Interviewer: The target is an HPt domain-containing protein from Actinomycetes: MTEQPVHDAVAALWERFRPLVSSRIETLERFAEGDPRLGAGEAARAAHNLAGALGSYGRHDGSRTARRIEQALRADTPLPEAWLRNEVARLRAEVQ

The starting binder is a 112-residue nanobody: EVQLVESGGGLVQAGGSLRLSCVASGITISDLVMAWYRQPPGNERDWVATIGIGGTFYADSVKGRFTVSRDNAKNTLYLQMNSLEPEDTATYYCWDRGRRIWGQGTLVTVSS

Modelled complex:
């Protein structure tokens, strides 16, 4: 591919930051389970950071899912708990 | 209208047991993240216990003595409090995370 050097650089960045991405998804997983040590604000910040980072690493489906999660966590409307669990599971799958 | 109504508070001797109930109306609690908080006289509300979809969580001060549970058929959240101590004296509140709503509270007084 004529874009091979750019693709390789993005892949290398992804592998370097994969542990941080995984840690932030774990934060969302624990929040979705009801972990009281995590507030909605902290979960929203994790989702926000994930949306930006995944977009930068070329993980656009994961970035969109993280943005939906952030929006739900910041909304004034009731948080749909089952939906949140499903979206976090989707996010984990999309970053594989 | 969504309401959470706590009951079961009262005066109990140290070492005794008490079970609090939180009856929900206007919502179904079976898949909600819900919690108990308590407010000791003259203090802020402190977290006590949480029941999530897959598990339960407890403050260190109550772990091993308190158990949170729910009965989906009765749409009721419970807090079983054993080995009560005077420092457990507080108004206990039920809370629903998703809607950010509180009950009115039920007073527990533990005498020495």
């Amino acid at each position: 591919m004529t874009e091979q050097p750019v693709h390789d650089a993005v892949a290398a960045l992804w592998e370097r930051f994969r542990p941080l991405v995984s840690s932030r998804i774990e934060t969302l997983e624990r929040f979705a389970e009801g972990d009281p040590r995590l507030g909605a604000g902290e979960a929203a910040r994790a989702a926000h950071n994930l949306a930006g980072a995944l977009g930068s690493y070329g993980r656009h489906d994961g970035s969109r899912t993280a943005r939906r999660i952030e929006q739900a966590l910041r909304a004034d409307t009731p948080l749909p708990e089952a939906w949140l669990r499903n979206e976090v599971a989707r996010l984990r799958a999309e970053v594989q | 209208e969504v309401q959470l109504v706590e009951s079961g508070g009262g005066l109990v001797q140290a070492g005794g047991s008490l079970r609090l109930s939180c009856v929900a109306s206007g919502i179904t609690i079976s898949d909600l993240v819900m919690a108990w908080y308590r407010q000791p006289p003259g203090n802020e509300r402190d977290w006590v216990a949480t029941i999530g979809i897959g598990g339960t969580f407890y403050a260190d001060s109550v772990k091993g003595r308190f158990t949170v549970s729910r009965d989906n058929a009765k749409n009721t959240l419970y807090l079983q409090m054993n080995s009560l101590e005077p420092e457990d004296t507080a108004t206990y509140y039920c809370w629903d995370r998703g809607r950010r709503i509180w009950g009115q509270g039920t007073l527990v007084t533990v005498s020495s």

Where do they meet?

Designer: All structures and binding outcomes here are computed, not measured. Numbering runs sequentially along each chain, without an antibody scheme. The site spans two target stretches, F31 to P36 and A75 to R85, each part helix and part loop. The binder's W47 and F57 cover the first, I53 and most CDR3 contacts lie against the second, and V33 and R97 bridge both.

Interviewer: True or false: R100P would outperform the starting design.

Designer: False; it is predicted to bind far worse. In CDR3, R100 hydrogen-bonds to the backbone of target D76, whereas the proline variant cannot be placed reliably. Proline donates no hydrogen bond and restricts the backbone, either of which could unsettle this loop.

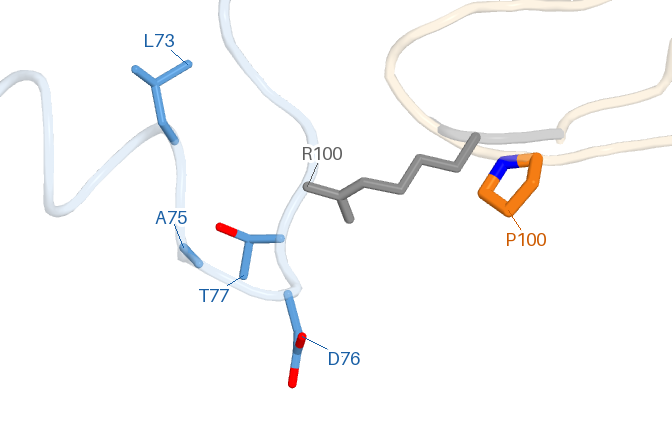
R100P on the earlier pose near target D76, with the old side chain gray, the new one orange and target residues blue. The close-ups each come from a single predicted structure, whose polar contacts are dashed; the text follows the consensus of the predictions, so the two can differ.

Interviewer: Would F57L favor binding?

Designer: No, the prediction strongly disfavors it. F57, in CDR2, rests against the target's G34, D35 and P36; with leucine, no dependable pose emerges. Leucine is also hydrophobic, so the flat ring probably matters.

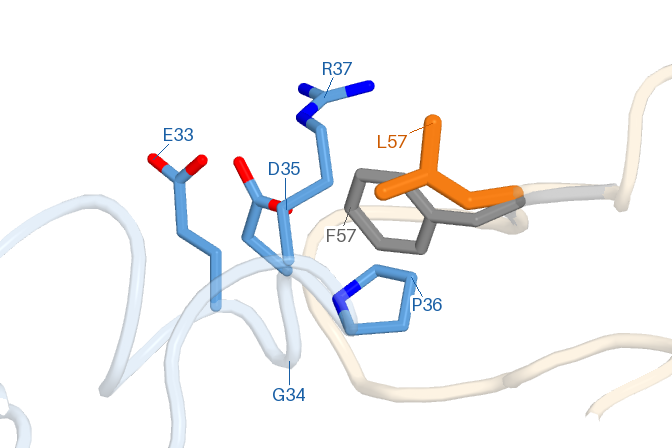
F57L on the earlier pose, beside target E33 through R37.

Interviewer: Your verdict on D31Q: tighter, looser or the same?

Designer: Tighter, as modelled, so it becomes the current lead. In CDR1, D31 only grazes target E81 and A82, while glutamine hydrogen-bonds to target R85. That bond may help in this particular design.

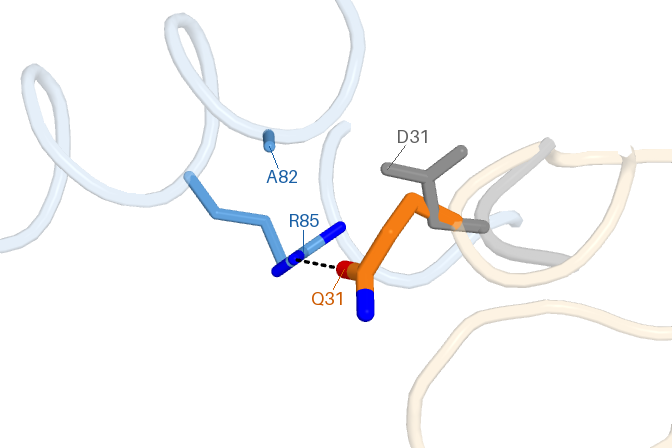
D31Q beside target A82 and R85.

Interviewer: Would F57H outperform the current lead?

Designer: No, it is expected to underperform. Histidine keeps the packing against target P36 but loses G34 and D35. Its smaller, more polar ring seems only a partial substitute.

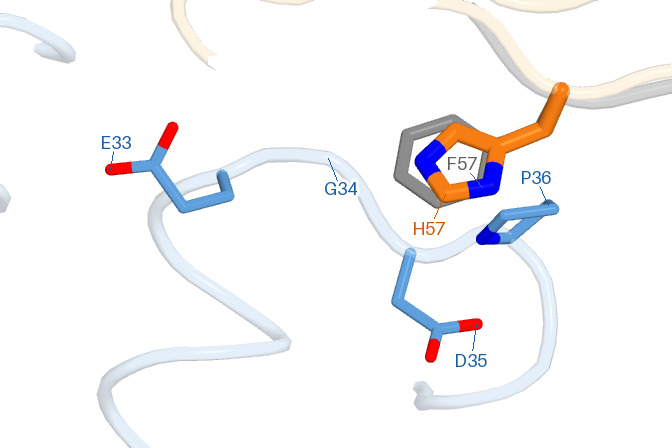
F57H beside target E33 through P36.

Interviewer: True or false: R97H would favor binding.

Designer: False; predicted binding weakens. R97 in CDR3 lies against target F31, hydrogen-bonds to its backbone and forms a salt bridge with target E81. With histidine the binder sits differently, and this residue meets target V10 instead. Shorter and mostly neutral, histidine probably cannot span the original partners.

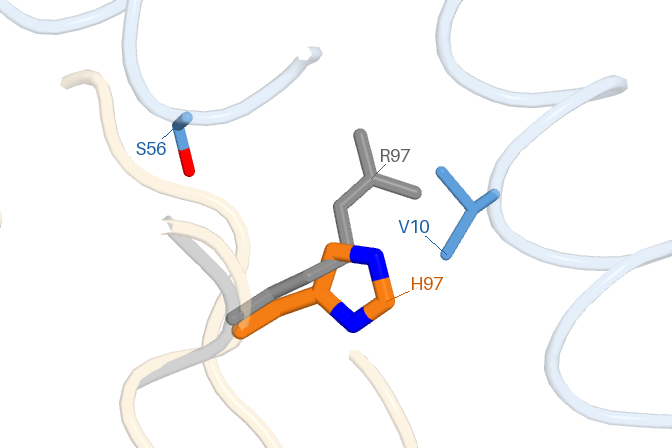
R97H near target V10 and S56, with the old binder laid onto the new pose.

Interviewer: And the verdict on R97D?

Designer: Far looser in the prediction, with no trustworthy pose. A short acid replaces the arginine linking target F31 and E81, and would plausibly repel E81.

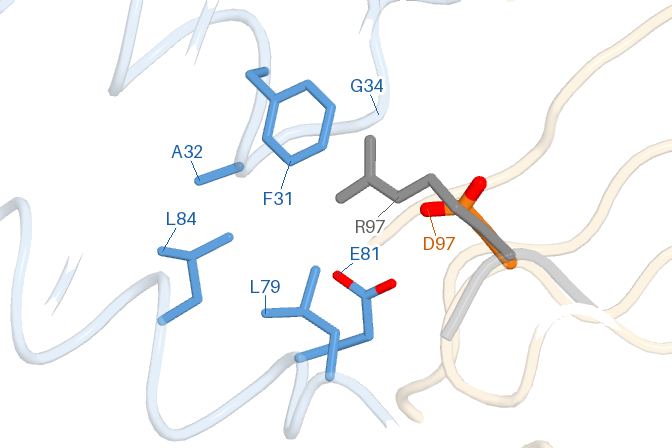
R97D on the earlier pose, near target F31, L79 and E81.

Interviewer: True or false: I53Y would outperform the current lead.

Designer: True, it is predicted to bind better, and it is carried forward with D31Q. This CDR2 position still leans on target R85 and gains a backbone-to-backbone hydrogen bond with target E33. The ring may settle the loop where the two main chains can pair.

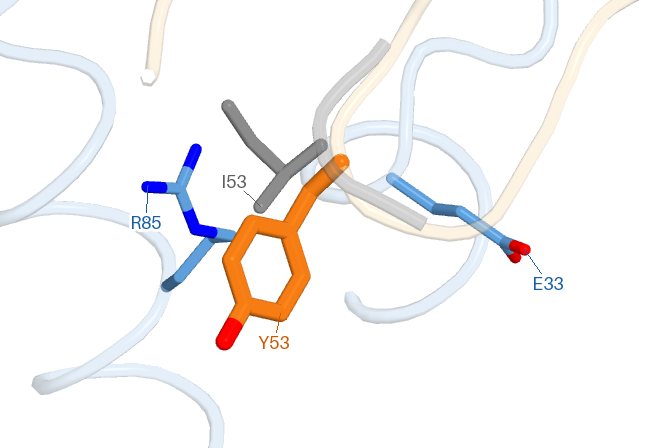
I53Y with target E33 and R85.

Interviewer: Would F57N favor binding?

Designer: No, computed binding is much weaker. Of the target loop residues under phenylalanine, asparagine retains only P36. A small polar amide likely covers too little of that surface.

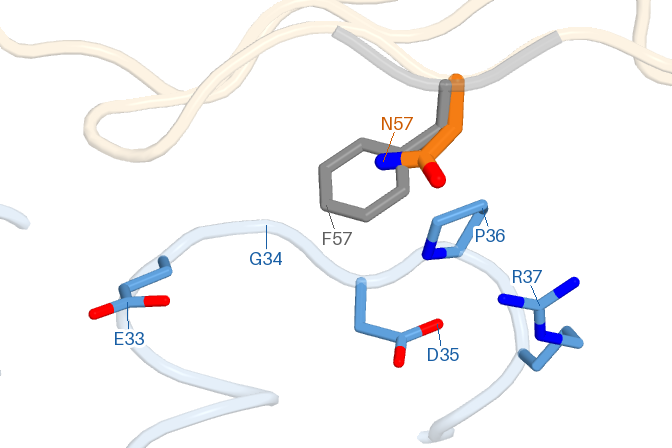
F57N beside target E33 through R37.

Interviewer: Tighter, looser or the same for R97K?

Designer: Far looser, according to the prediction. The pose changes, and lysine touches target V6 in place of F31 and E81. Positive charge alone appears insufficient: arginine's flat guanidinium group can pack and donate hydrogen bonds in several directions, a geometry lysine cannot copy.

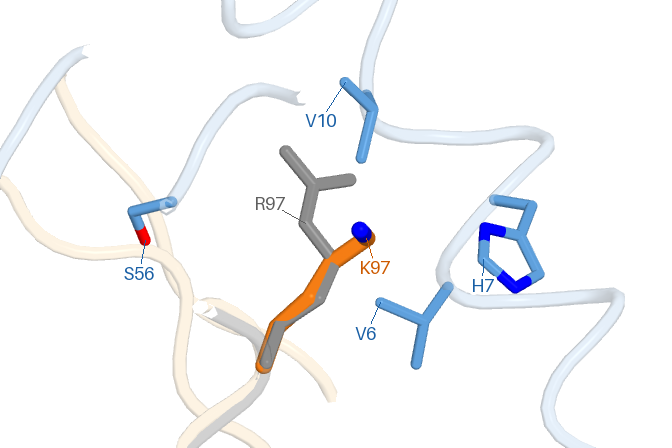
R97K near target V6, H7, V10 and S56, with the old binder laid onto the new pose.

Interviewer: With Y53 now in the binder, would F57H outperform the current lead?

Designer: No, it is again predicted to bind worse. This time histidine hydrogen-bonds to target E33 and keeps D35 and P36, losing G34. The binder's R100 also gains a bond to the backbone of target A75. The added bonds apparently do not make up for phenylalanine's packing.

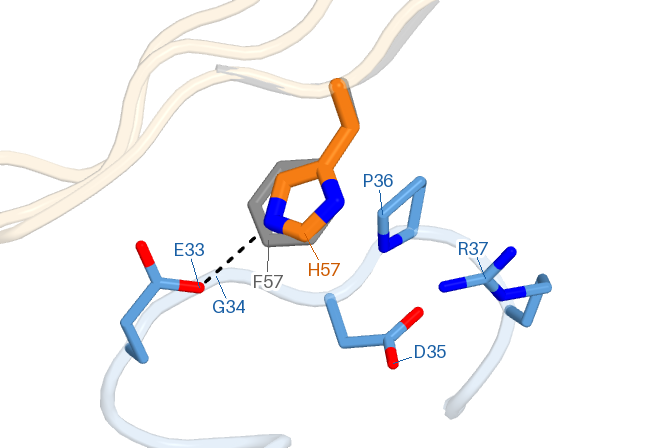
F57H with target E33 through R37.

Interviewer: True or false: F57S would favor binding.

Designer: False; modelled binding falls sharply. Serine holds on to target P36 but gives up G34 and D35. Like leucine and asparagine, it costs more than histidine does, which points to the value of a ring.

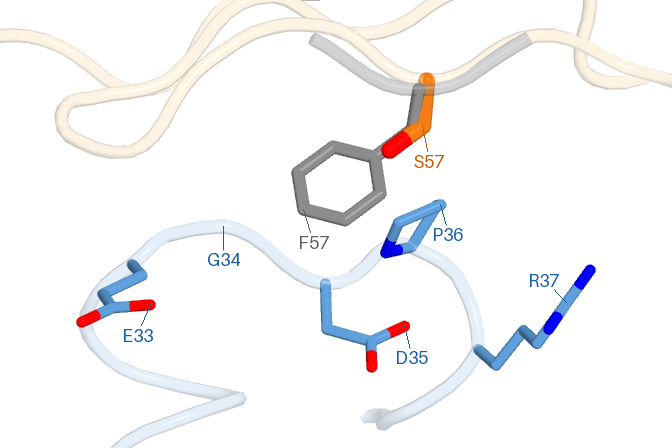
F57S beside target E33 through R37.

Interviewer: What is the verdict on Y53F?

Designer: About the same predicted binding, so tyrosine stays. Phenylalanine preserves both the main-chain bond with target E33 and the contact with R85, suggesting that the hydroxyl is dispensable.

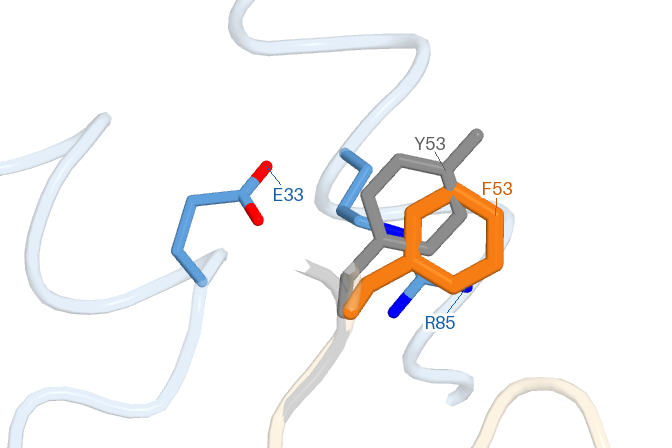
Y53F with target E33 and R85.

Interviewer: Would Q31E outperform the current lead?

Designer: No, the two are expected roughly to tie, and glutamine stays. Both residues hydrogen-bond to target R85 through their backbone, and glutamate adds a salt bridge to it. The cost of drawing charges away from water may cancel that attraction.

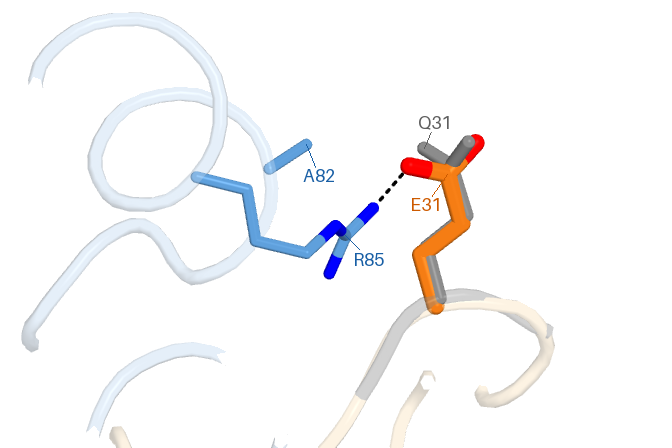
Q31E beside target A82 and R85.

Interviewer: Would the double mutation G52S/F57I favor binding?

Designer: No, predicted binding is far worse. In CDR2, G52 hardly reaches target E33, while serine presses against it and bonds to its backbone. Isoleucine, however, gives up the ring's packing and only brushes target E33 and D35. Elsewhere, binder T50 gains contact with target G34, and R100 loses its bond to target D76. Losing the ring is a plausible cause, but the two mutations are not separated.

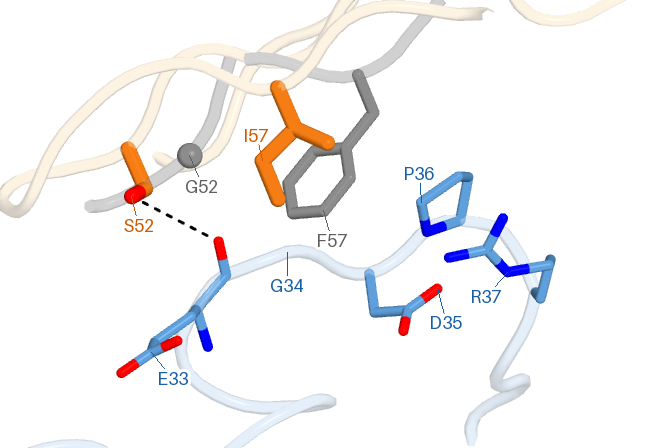
G52S/F57I beside target E33 through R37.

Interviewer: Tighter, looser or the same for V33Y?

Designer: Far looser, as computed. The binder's V33, in CDR1, nestles against target G34 and E81, between the two stretches of the site. The tyrosine variant has no reliable pose, so there are no new contacts to read, but a space that suits valine is probably too cramped for so large a ring.

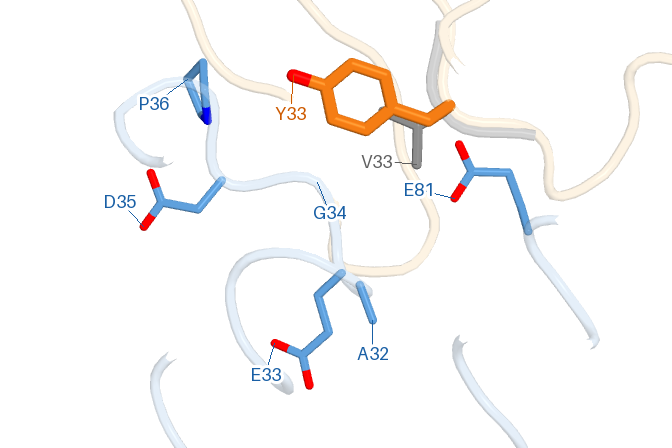
V33Y on the earlier pose, near target A32 through P36 and E81.

Interviewer: True or false: G54T/F57Y would outperform the current lead.

Designer: True; it is predicted to bind more tightly, and both mutations are carried forward. G54 in CDR2 scarcely contacts target E33, whereas threonine hydrogen-bonds to it. Tyrosine keeps an aromatic ring against target G34, D35 and P36, and binder T50 now meets P36 too. Adding a bond while preserving the packing may explain the gain, though neither mutation can be credited alone.

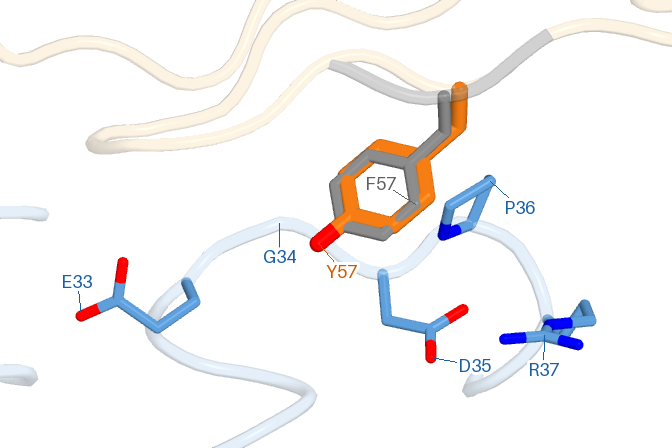
F57Y beside target E33 through R37.

Interviewer: Would Q31D, which restores the starting residue, favor binding?

Designer: No, modelled binding is essentially unchanged, and glutamine stays. Aspartate keeps the bond from its backbone to target R85 and adds a salt bridge, as glutamate does. In the starting design it has no bond to R85, so the CDR2 mutations may have shifted the fit enough to erase glutamine's earlier advantage.

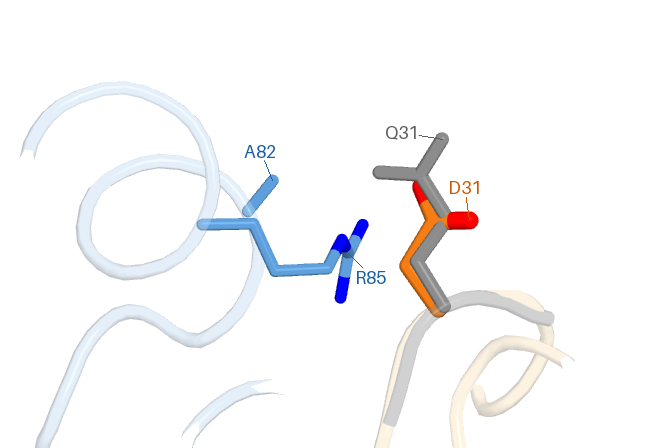
Q31D beside target A82 and R85.

Interviewer: And your verdict on Y53F, now alongside T54 and Y57?

Designer: About the same in the prediction, so the current lead stands. Either ring lies against target E33 and R85, and the main-chain bond with E33 persists. Again the hydroxyl seems to add little.

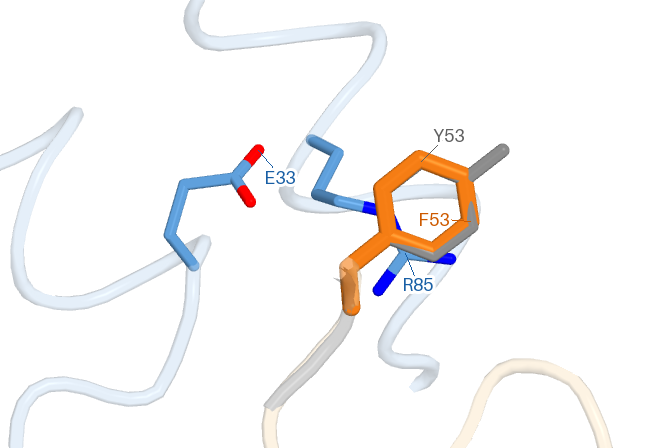
Y53F beside target E33 and R85.

Interviewer: Which design comes out best overall?

Designer: The D31Q/I53Y/G54T/F57Y variant, which is predicted to bind far better than the starting nanobody and has a confidently modelled interface. Its sequence is: EVQLVESGGGLVQAGGSLRLSCVASGITISQLVMAWYRQPPGNERDWVATIGYTGTYYADSVKGRFTVSRDNAKNTLYLQMNSLEPEDTATYYCWDRGRRIWGQGTLVTVSS

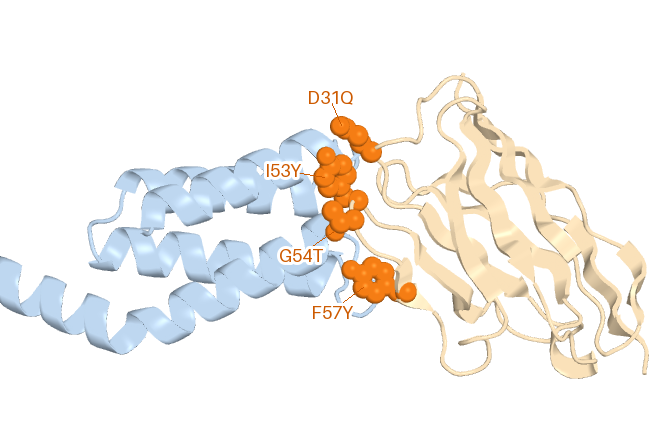
The final complex, with the target pale blue, the binder pale orange and the side chains that differ from the start as orange spheres.

Interviewer: So what does this target want from a binder?

Designer: The predictions favor a broad aromatic ring at binder position 57, phenylalanine or tyrosine, over target G34, D35 and P36, with binder W47 and T50 also against P36. They favor arginine at 97 to link target F31 and E81, and a compact valine at 33 between the two stretches. The rest of the CDR3 contact follows a target loop, with binder G98 pairing backbones with L79, R99 resting on P78 and R100 bonding to the backbone of D76.

Around that core, they prefer tyrosine or phenylalanine at binder position 53, against target E33 and R85. Threonine at 54 offers E33 a hydrogen bond, though its support comes only together with Y57. Binder position 31 is tolerant once its backbone reaches target R85, and a salt bridge there brings no clear gain.

The predictions disfavor aliphatic or small polar side chains at 57, and histidine there less severely. They also argue against lysine, histidine or aspartate at 97, a bulky tyrosine at 33 and proline at 100. In these variants, extra hydrogen bonds do not make up for lost aromatic packing on the target's G34 to P36 loop.